A tryptophan lies at one side of the binding site on this target, a nuclear transport factor 2 family protein from Planctomycetota. The rest of the site is formed by helices and loops that mix hydrophobic, polar and charged side chains, and the binder is a 65-residue helical minibinder. All structures and binding effects described here are predicted by computation, and none has been measured.

Target sequence: MTTVEIEEFAEILIQHARDPAVCASDMLFKSRGPTGKRWRASALGGSPEAFAKAIVPDIVDRVMFYLLHAIDDGLLKLSFTASNGKTVDLATETDGLAGWYMGSEGWRASYAKERFVDDFADLK

Starting binder sequence: NYEKKLKKIIKKYEERLKKSKKRGDDKETFERAKKSTFGELIYYYNNSDVDEEEFIKIIKEFLKE

A model of the two together, with the target as the first chain:
């Protein structure tokens, strides 16, 4: 049994993270940016399984981007308590989570250990 | 229109910067906000039909700040 508050949380996750990520991922095949170019090249060069594996990290990154953006926008008012015991309000004290995640020198570049391609490595 | 989206992101950053200046935030905080804004800009370029030459112009202006 869920509460009306949990249902609101769920609707935000689906409507503002999951579905926008699906839409954005669908559009990558036609986009002019470097990730779309890499996807189209991969689709021409390999097996269906190899192609599917190549695009998974990019799809995951779309989900992460929109989830973090929902937090940035204040739709999800969340706090995080770090291991040192300090608590931060993710929306007001960190403004810009989605951008920092996606950037070339961002969290993926710093911490990712699974298939990460920095399509913008040549930009500062 | 993705060009308008990119310019809106930059305007939001500029407003945040003005607010951060009034608070007396340190330079490291300003640099984190700039890098976050850059990440958002490249994301929307990557997921759109924005002209590459126009995007590069926008980014060069942003990075000069």
């Amino acid at each position: 049994m869920t509460t009306v508050e949990i249902e609101e949380f769920a609707e935000i996750l689906i409507q503002h993270a999951r579905d926008p990520a699906v839409c954005a991922s669908d559009m990558l095949f036609k986009s002019r940016g470097p990730t779309g170019k890499r996807w189209r090249a991969s689709a021409l060069g390999g097996s269906p399984e190899a192609f599917a594996k190549a695009i998974v990290p990019d799809i995951v990154d779309r989900v992460m981007f929109y989830l973090l953006h929902a937090i940035d926008d204040g739709l999800l008012k969340l706090s995080f308590t770090a291991s040192n015991g300090k608590t931060v309000d993710l929306a007001t004290e960190t403004d810009g989570l989605a951008g920092w995640y996606m950037g070339s020198e961002g969290w993926r570049a710093s911490y990712a250990k699974e298939r990460f391609v920095d399509d913008f490595a040549d930009l500062k | 229109n993705y060009e308008k989206k990119l310019k809106k992101i930059i305007k939001k950053y500029e407003e945040r910067l003005k607010k951060s200046k009034k608070r007396g935030d340190d330079k490291e905080t300003f640099e984190r906000a700039k890098k976050s804004t850059f990440g958002e800009l490249i994301y929307y370029y990557n997921n759109s039909d924005v002209d590459e030459e126009e995007f590069i112009k926008i980014i060069k202006e942003f990075l000069k700040e």

The binder engages mainly through its second helix, which runs from the target's Trp100 past Phe65 and Tyr66 to Thr35 and Phe120. Each design is made from, and compared with, the parent sequence, meaning the best one up to that point.

The first design has phenylalanine in place of the binder's Tyr43, and it is predicted to boost binding greatly. The ring still rests against the target's Arg62, Phe65, Tyr66 and Met102, though its hydrogen bond to Tyr66 is gone. This largely hydrophobic pocket may not repay the cost of taking a hydroxyl out of water. The design becomes the parent sequence.

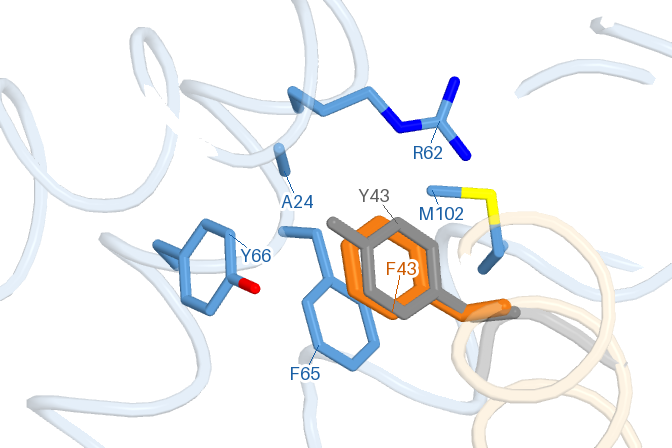
Phenylalanine in place of Tyr43 among the target's Arg62, Phe65, Tyr66 and Met102, with the old side chain gray, the new one orange and target residues blue. Throughout, dashed lines are the polar contacts of just the one model drawn; the text goes by what most predictions agree on, which may be fewer bonds.

With lysine in place of Arg16, serine in place of Arg32 and tyrosine in place of Val50, predicted binding is stronger. Both binder arginines give up salt bridges to the target's Asp95, but Ser32 hydrogen-bonds to that aspartate and keeps a backbone bond to Trp100. Lys16 and Tyr50 make no lasting contact. The contacts do not readily explain the gain, and all three mutations are carried forward.

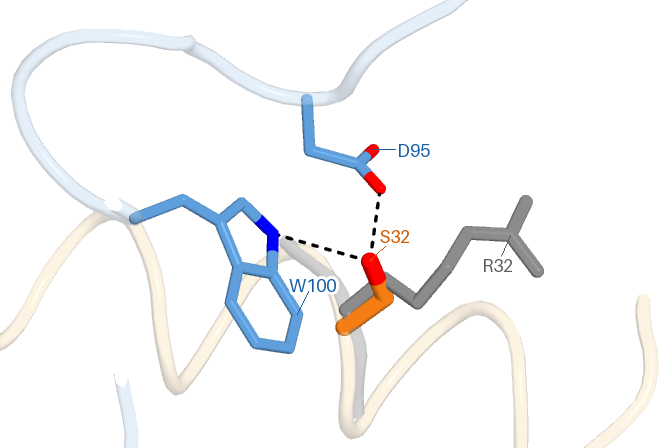
Serine in place of the binder's Arg32, beside the target's Asp95 and Trp100.

Glutamate in place of Phe38, aspartate in place of Asn46 and lysine in place of Glu52 together come out behind in the prediction. Glu38 hydrogen-bonds to the target's Ser104, and Asp46 gains a salt bridge to Arg62 while approaching the like-charged Asp119. Lys52 forfeits a salt bridge to the target's Lys37. These effects cannot be separated here, and the parent sequence stays.

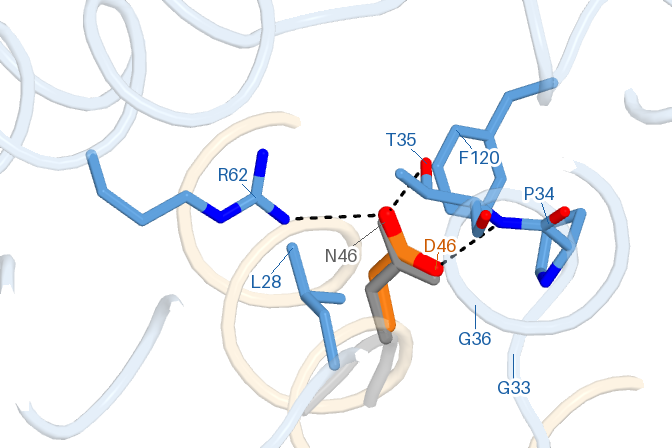
Aspartate in place of Asn46, near the target's Thr35, Arg62 and Phe120.

A design with leucine in place of Phe43, glutamate in place of Tyr45 and arginine in place of Glu52 is a much poorer predicted binder. Leu43 reaches the target's Phe65 and Met102 but no longer Arg62 or Tyr66. Glu45 adds hydrogen bonds to Thr35, and Arg52 pairs with Asp122 instead of Lys37. The new polar contacts may not make up for the lost aromatic rings.

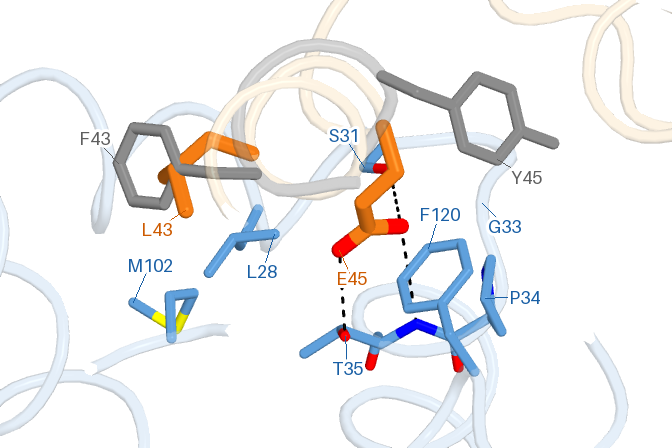
Glutamate in place of Tyr45 and leucine in place of Phe43, with the target's Thr35, Met102 and Phe120.

Isoleucine in place of both Phe43 and Asn47, with tryptophan in place of Phe55, is expected to hurt. Ile47 exchanges a hydrogen bond to the backbone of the target's Ala24 for contact with Met27, and Trp55 settles against Pro34, Phe120 and Leu123. Ile43, however, loses Arg62 and Tyr66, which again suggests an underfilled pocket.

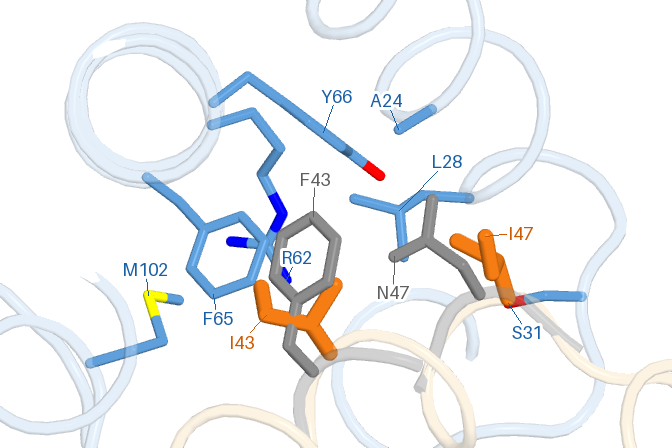
Isoleucine in place of Phe43 and Asn47, with the target's Ala24, Leu28, Arg62, Phe65 and Tyr66.

On its own, glutamate in place of Phe38 is predicted to diminish binding. The phenylalanine only grazes the target's Gly103, Ser104 and Leu123, whereas the glutamate hydrogen-bonds to Ser104. The binder's Ile42 also loses touch with Met102. Hydrophobic cover seems to be worth more here than a hydrogen bond, and this mutation could account for the earlier setback that included it.

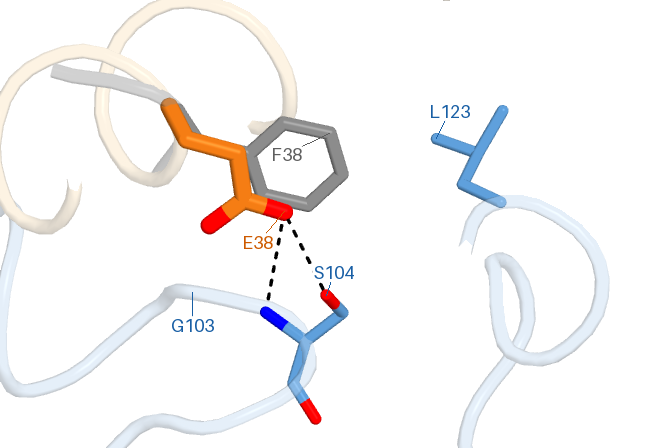
Glutamate in place of Phe38, next to the target's Gly103, Ser104 and Leu123.

Asparagine in place of Asp49 leaves predicted binding essentially unchanged. Either side chain lies against the target's Arg32, and the new design adds backbone hydrogen bonds to it from binder positions 48 and 49. The negative charge in this loop appears dispensable, but the parent sequence is retained.

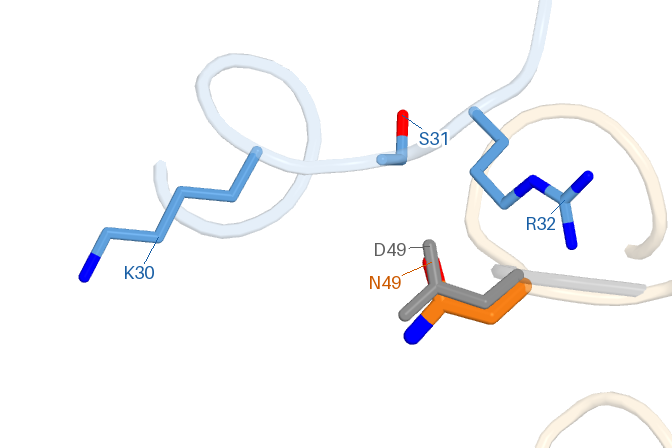
Asparagine in place of Asp49, alongside the target's Lys30, Ser31 and Arg32.

Predicted binding is far weaker with glutamate in place of Ile42, proline in place of Asp49 and aspartate in place of Glu52. Glu42 stays by the target's Phe120 but trades Met102 for hydrogen bonds to Ser104. Pro49 draws away from Arg32, while Asp52 preserves the salt bridge to Lys37. A charge among hydrophobic neighbors is a plausible cause, although the proline may contribute.

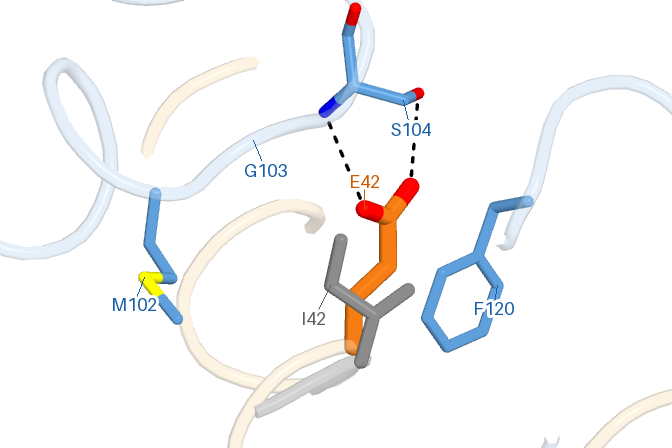
Glutamate in place of Ile42, with the target's Met102, Ser104 and Phe120.

Alanine in place of Phe43, methionine in place of Tyr44 and tyrosine in place of Asp49 put the next design far behind in the prediction. Ala43 cannot reach the target's Arg62 or Tyr66, Met44 loses Phe65, and Tyr49 shifts from Arg32 to Lys30. Removing two adjacent rings probably leaves the patch around Phe65 poorly covered.

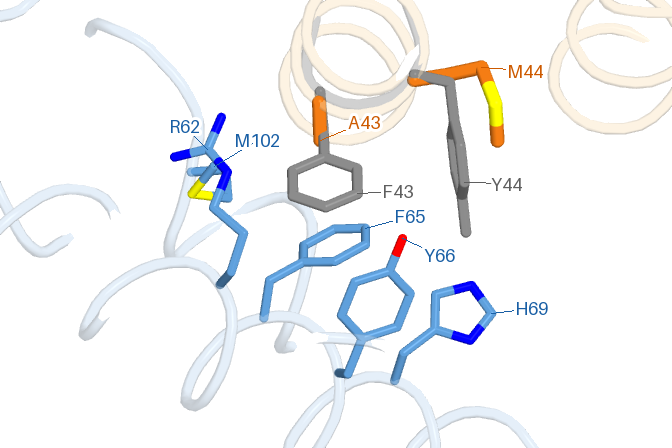
Alanine in place of Phe43 and methionine in place of Tyr44, facing the target's Arg62, Phe65 and Tyr66.

The combination of alanine in place of Ser32, glutamine in place of Lys35 and alanine in place of Phe38 is expected to hurt badly. Ala32 and Gln35 both lean on the target's Trp100, but the serine's hydrogen bonds to Asp95 and Trp100 disappear. Ala38 has no stable contact with the target. Either loss could matter.

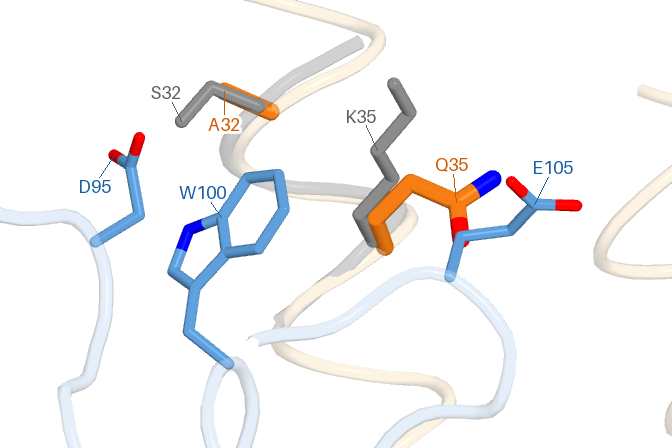
Glutamine in place of Lys35 and alanine in place of Ser32, around the target's Asp95, Trp100 and Glu105.

Glutamate in place of Lys22, isoleucine in place of Ala33 and aspartate in place of Asn46 yield a better predicted binder. Glu22 makes no steady contact, while Ile33 presses on the target's Asp95, which alanine only brushed. Asp46 keeps the hydrogen bonds to Thr35 and adds the salt bridge to Arg62, despite Asp119 nearby. Closer packing and charge pairing may both help, and all three mutations enter the parent sequence.

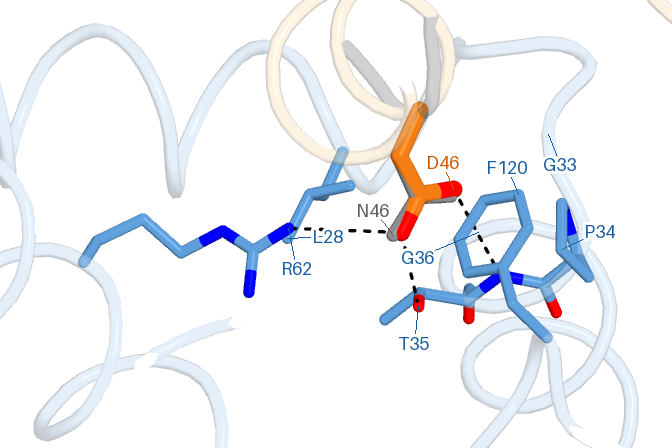
Aspartate in place of Asn46, with the target's Pro34, Thr35, Arg62 and Phe120.

Valine in place of Phe38, leucine in place of Phe43 and asparagine in place of Glu52 are predicted to diminish binding sharply. Val38 falls short of the target's Leu123, and Asn52 cannot form the salt bridge to Lys37. Leu43 this time touches Phe65 and Tyr66 but misses Arg62 and Met102, so leucine appears unable to span the whole pocket.

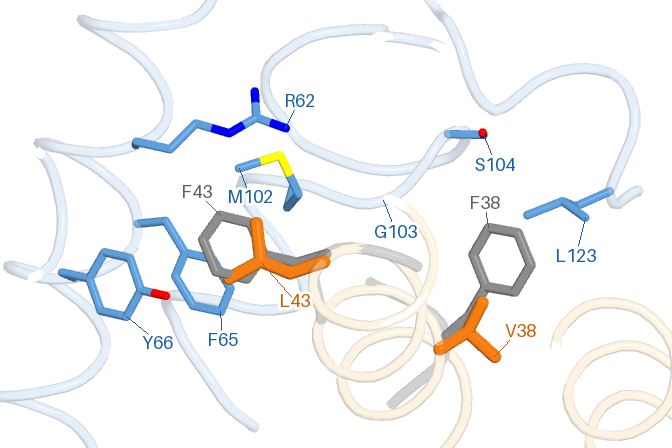
Leucine in place of Phe43 and valine in place of Phe38, with the target's Phe65, Tyr66, Met102 and Leu123.

A design carrying phenylalanine in place of both Tyr45 and Asn47, plus leucine in place of Ser48, has much weaker predicted binding. Phe45 remains on the target's Phe120, Phe47 meets Ala24 and Met27, and Leu48 finds no partner. Farther along the helix, the binder's Ser32 and Lys35 lose their packing against Trp100. The added bulk may shift the helix, but the contacts point to no single mutation.

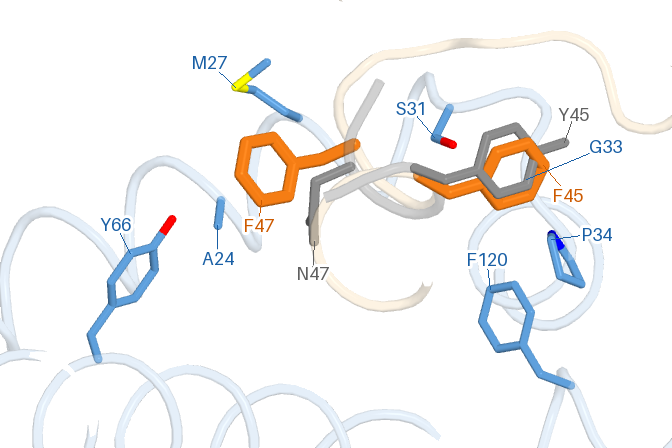
Phenylalanine in place of Tyr45 and Asn47, near the target's Ala24, Met27, Pro34 and Phe120.

Tyrosine in place of both Lys35 and Ser36, with serine in place of Phe38, also comes out far behind in the prediction. Tyr35 gives up the salt bridge to the target's Glu105, and Ser38 loses Leu123. Ser36 nestles against Gly96 and Gly99 and hydrogen-bonds to the backbone of Asp95 and Gly96; Tyr36 does neither. A ring is probably too large for so close an approach.

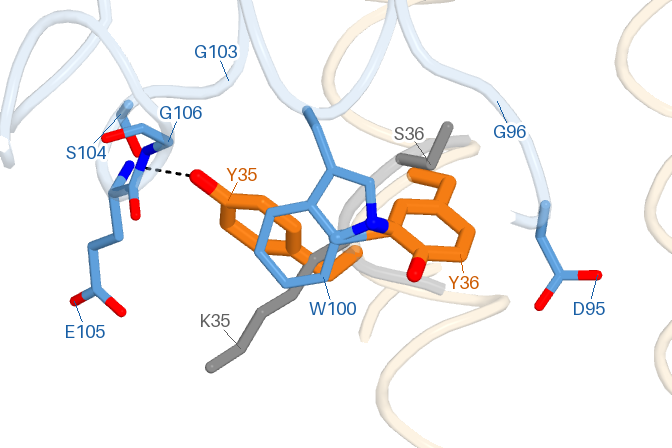
Tyrosine in place of Ser36 and Lys35, beside the target's Asp95, Gly96, Trp100 and Glu105.

With isoleucine in place of both Lys19 and Phe43, and leucine in place of Asn47, the design is a far poorer predicted binder. Position 19 has no steady contact before or after, and Leu47 fits against the target's Ala24, Met27 and Leu28. Ile43 again loses Arg62 and Tyr66, making it the likeliest source of the decline.

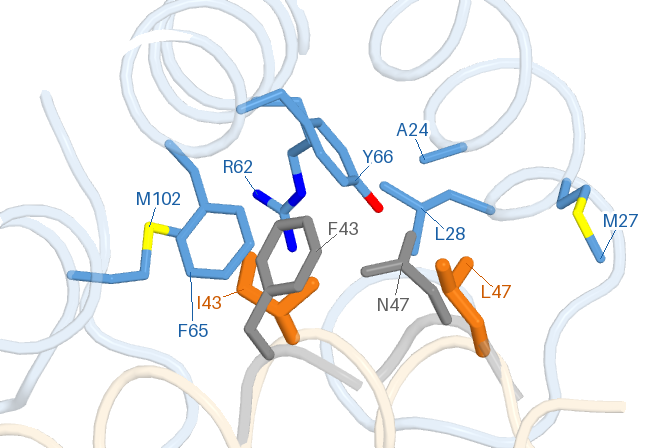
Isoleucine in place of Phe43 and leucine in place of Asn47, with the target's Ala24, Leu28, Arg62 and Tyr66.

Methionine in place of Glu40, glutamate in place of Asp49 and valine in place of Ile59 are expected to hurt substantially. Met40 removes a like-charge approach to the target's Asp72 and extends its contacts from Phe65 to His69, Ala98 and Gly99. Glu49 only skims Arg32, and Val59 loosens its hold on Leu123. These changes do not explain so large a drop.

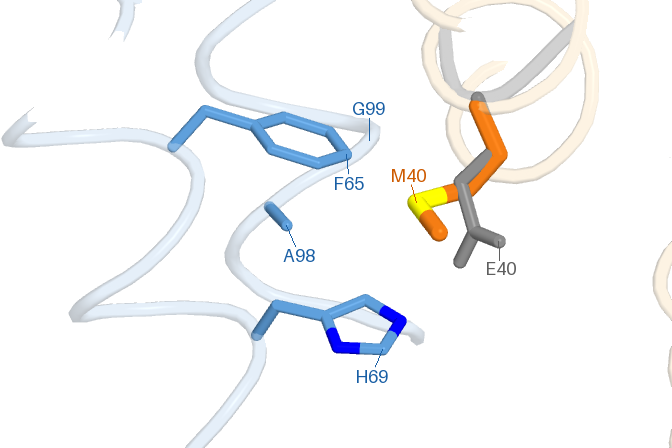
Methionine in place of Glu40, among the target's Phe65, His69, Ala98 and Gly99.

Proline in place of Tyr2, phenylalanine in place of Tyr44 and leucine in place of Asn47 come out ahead in the prediction. Pro2 has no lasting target contact, and Phe44 keeps the tyrosine's contact with the target's Phe65. Leu47 sits against Ala24 and Leu28, which asparagine hardly touched in the parent sequence. That hydrophobic match may help when Phe43 is intact, though no mutation is isolated. All three are carried forward.

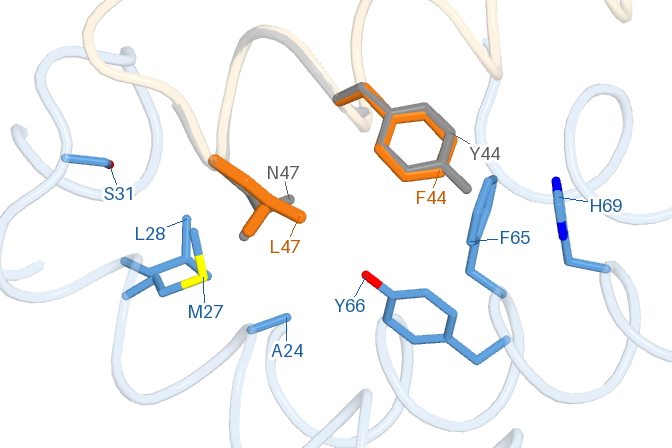
Leucine in place of Asn47 and phenylalanine in place of Tyr44, with the target's Ala24, Leu28 and Phe65.

Asparagine in place of Ile42, as a single mutation, makes predicted binding weaker. Both residues contact the target's Phe120, and the binder's Glu40 even gains a hydrogen bond to His69. As with glutamate at position 42, a polar group probably suits this hydrophobic surface less well. The parent sequence stands.

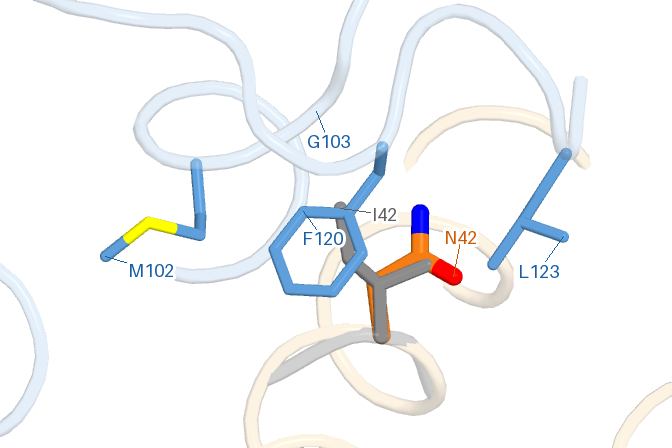
Asparagine in place of Ile42, near the target's Met102, Phe120 and Leu123.

The best design overall is the one that introduces Pro2, Phe44 and Leu47, and it also inherits Lys16, Glu22, Ser32, Ile33, Phe43, Asp46 and Tyr50. It is a far better predicted binder than the starting sequence, and its interface is modelled with confidence.

Final binder sequence: NPEKKLKKIIKKYEEKLKKSKERGDDKETFESIKKSTFGELIFFYDLSDYDEEEFIKIIKEFLKE

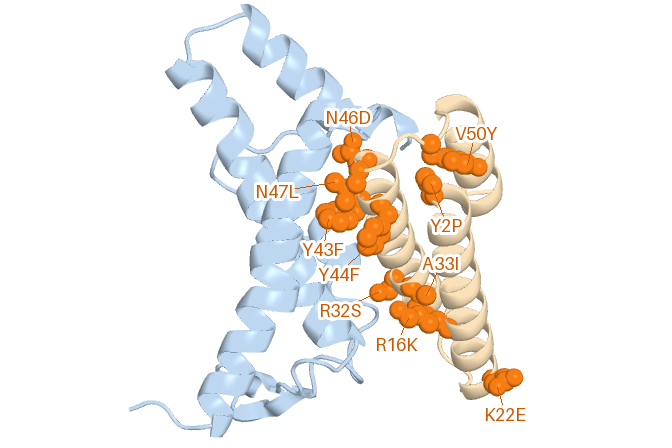
The final complex, with the target pale blue, the binder pale orange and side chains that differ from the start as orange spheres.

The predictions favor a helix with a hydrophobic center for this target. The clearest preference is for phenylalanine at binder position 43, spanning the target's Arg62, Phe65, Tyr66 and Met102. Single mutations also support hydrophobic side chains at positions 38 and 42, facing Leu123 and Phe120.

Combined mutations give less certain support for rings at binder positions 44 and 45, against the target's Phe65 and Phe120, and for leucine at 47, against Ala24 and Leu28. They also favor aspartate at 46 for Thr35 and Arg62. Around the target's Asp95 and Trp100, the favored pattern is serine at 32 and 36, isoleucine at 33, and lysine at 35 to pair with Glu105.

The predictions disfavor tyrosine or smaller aliphatic residues at binder position 43, polar residues at 38 and 42, and probably bulk at 36. An extra hydrogen bond is not expected to compensate for lost hydrophobic packing at this site.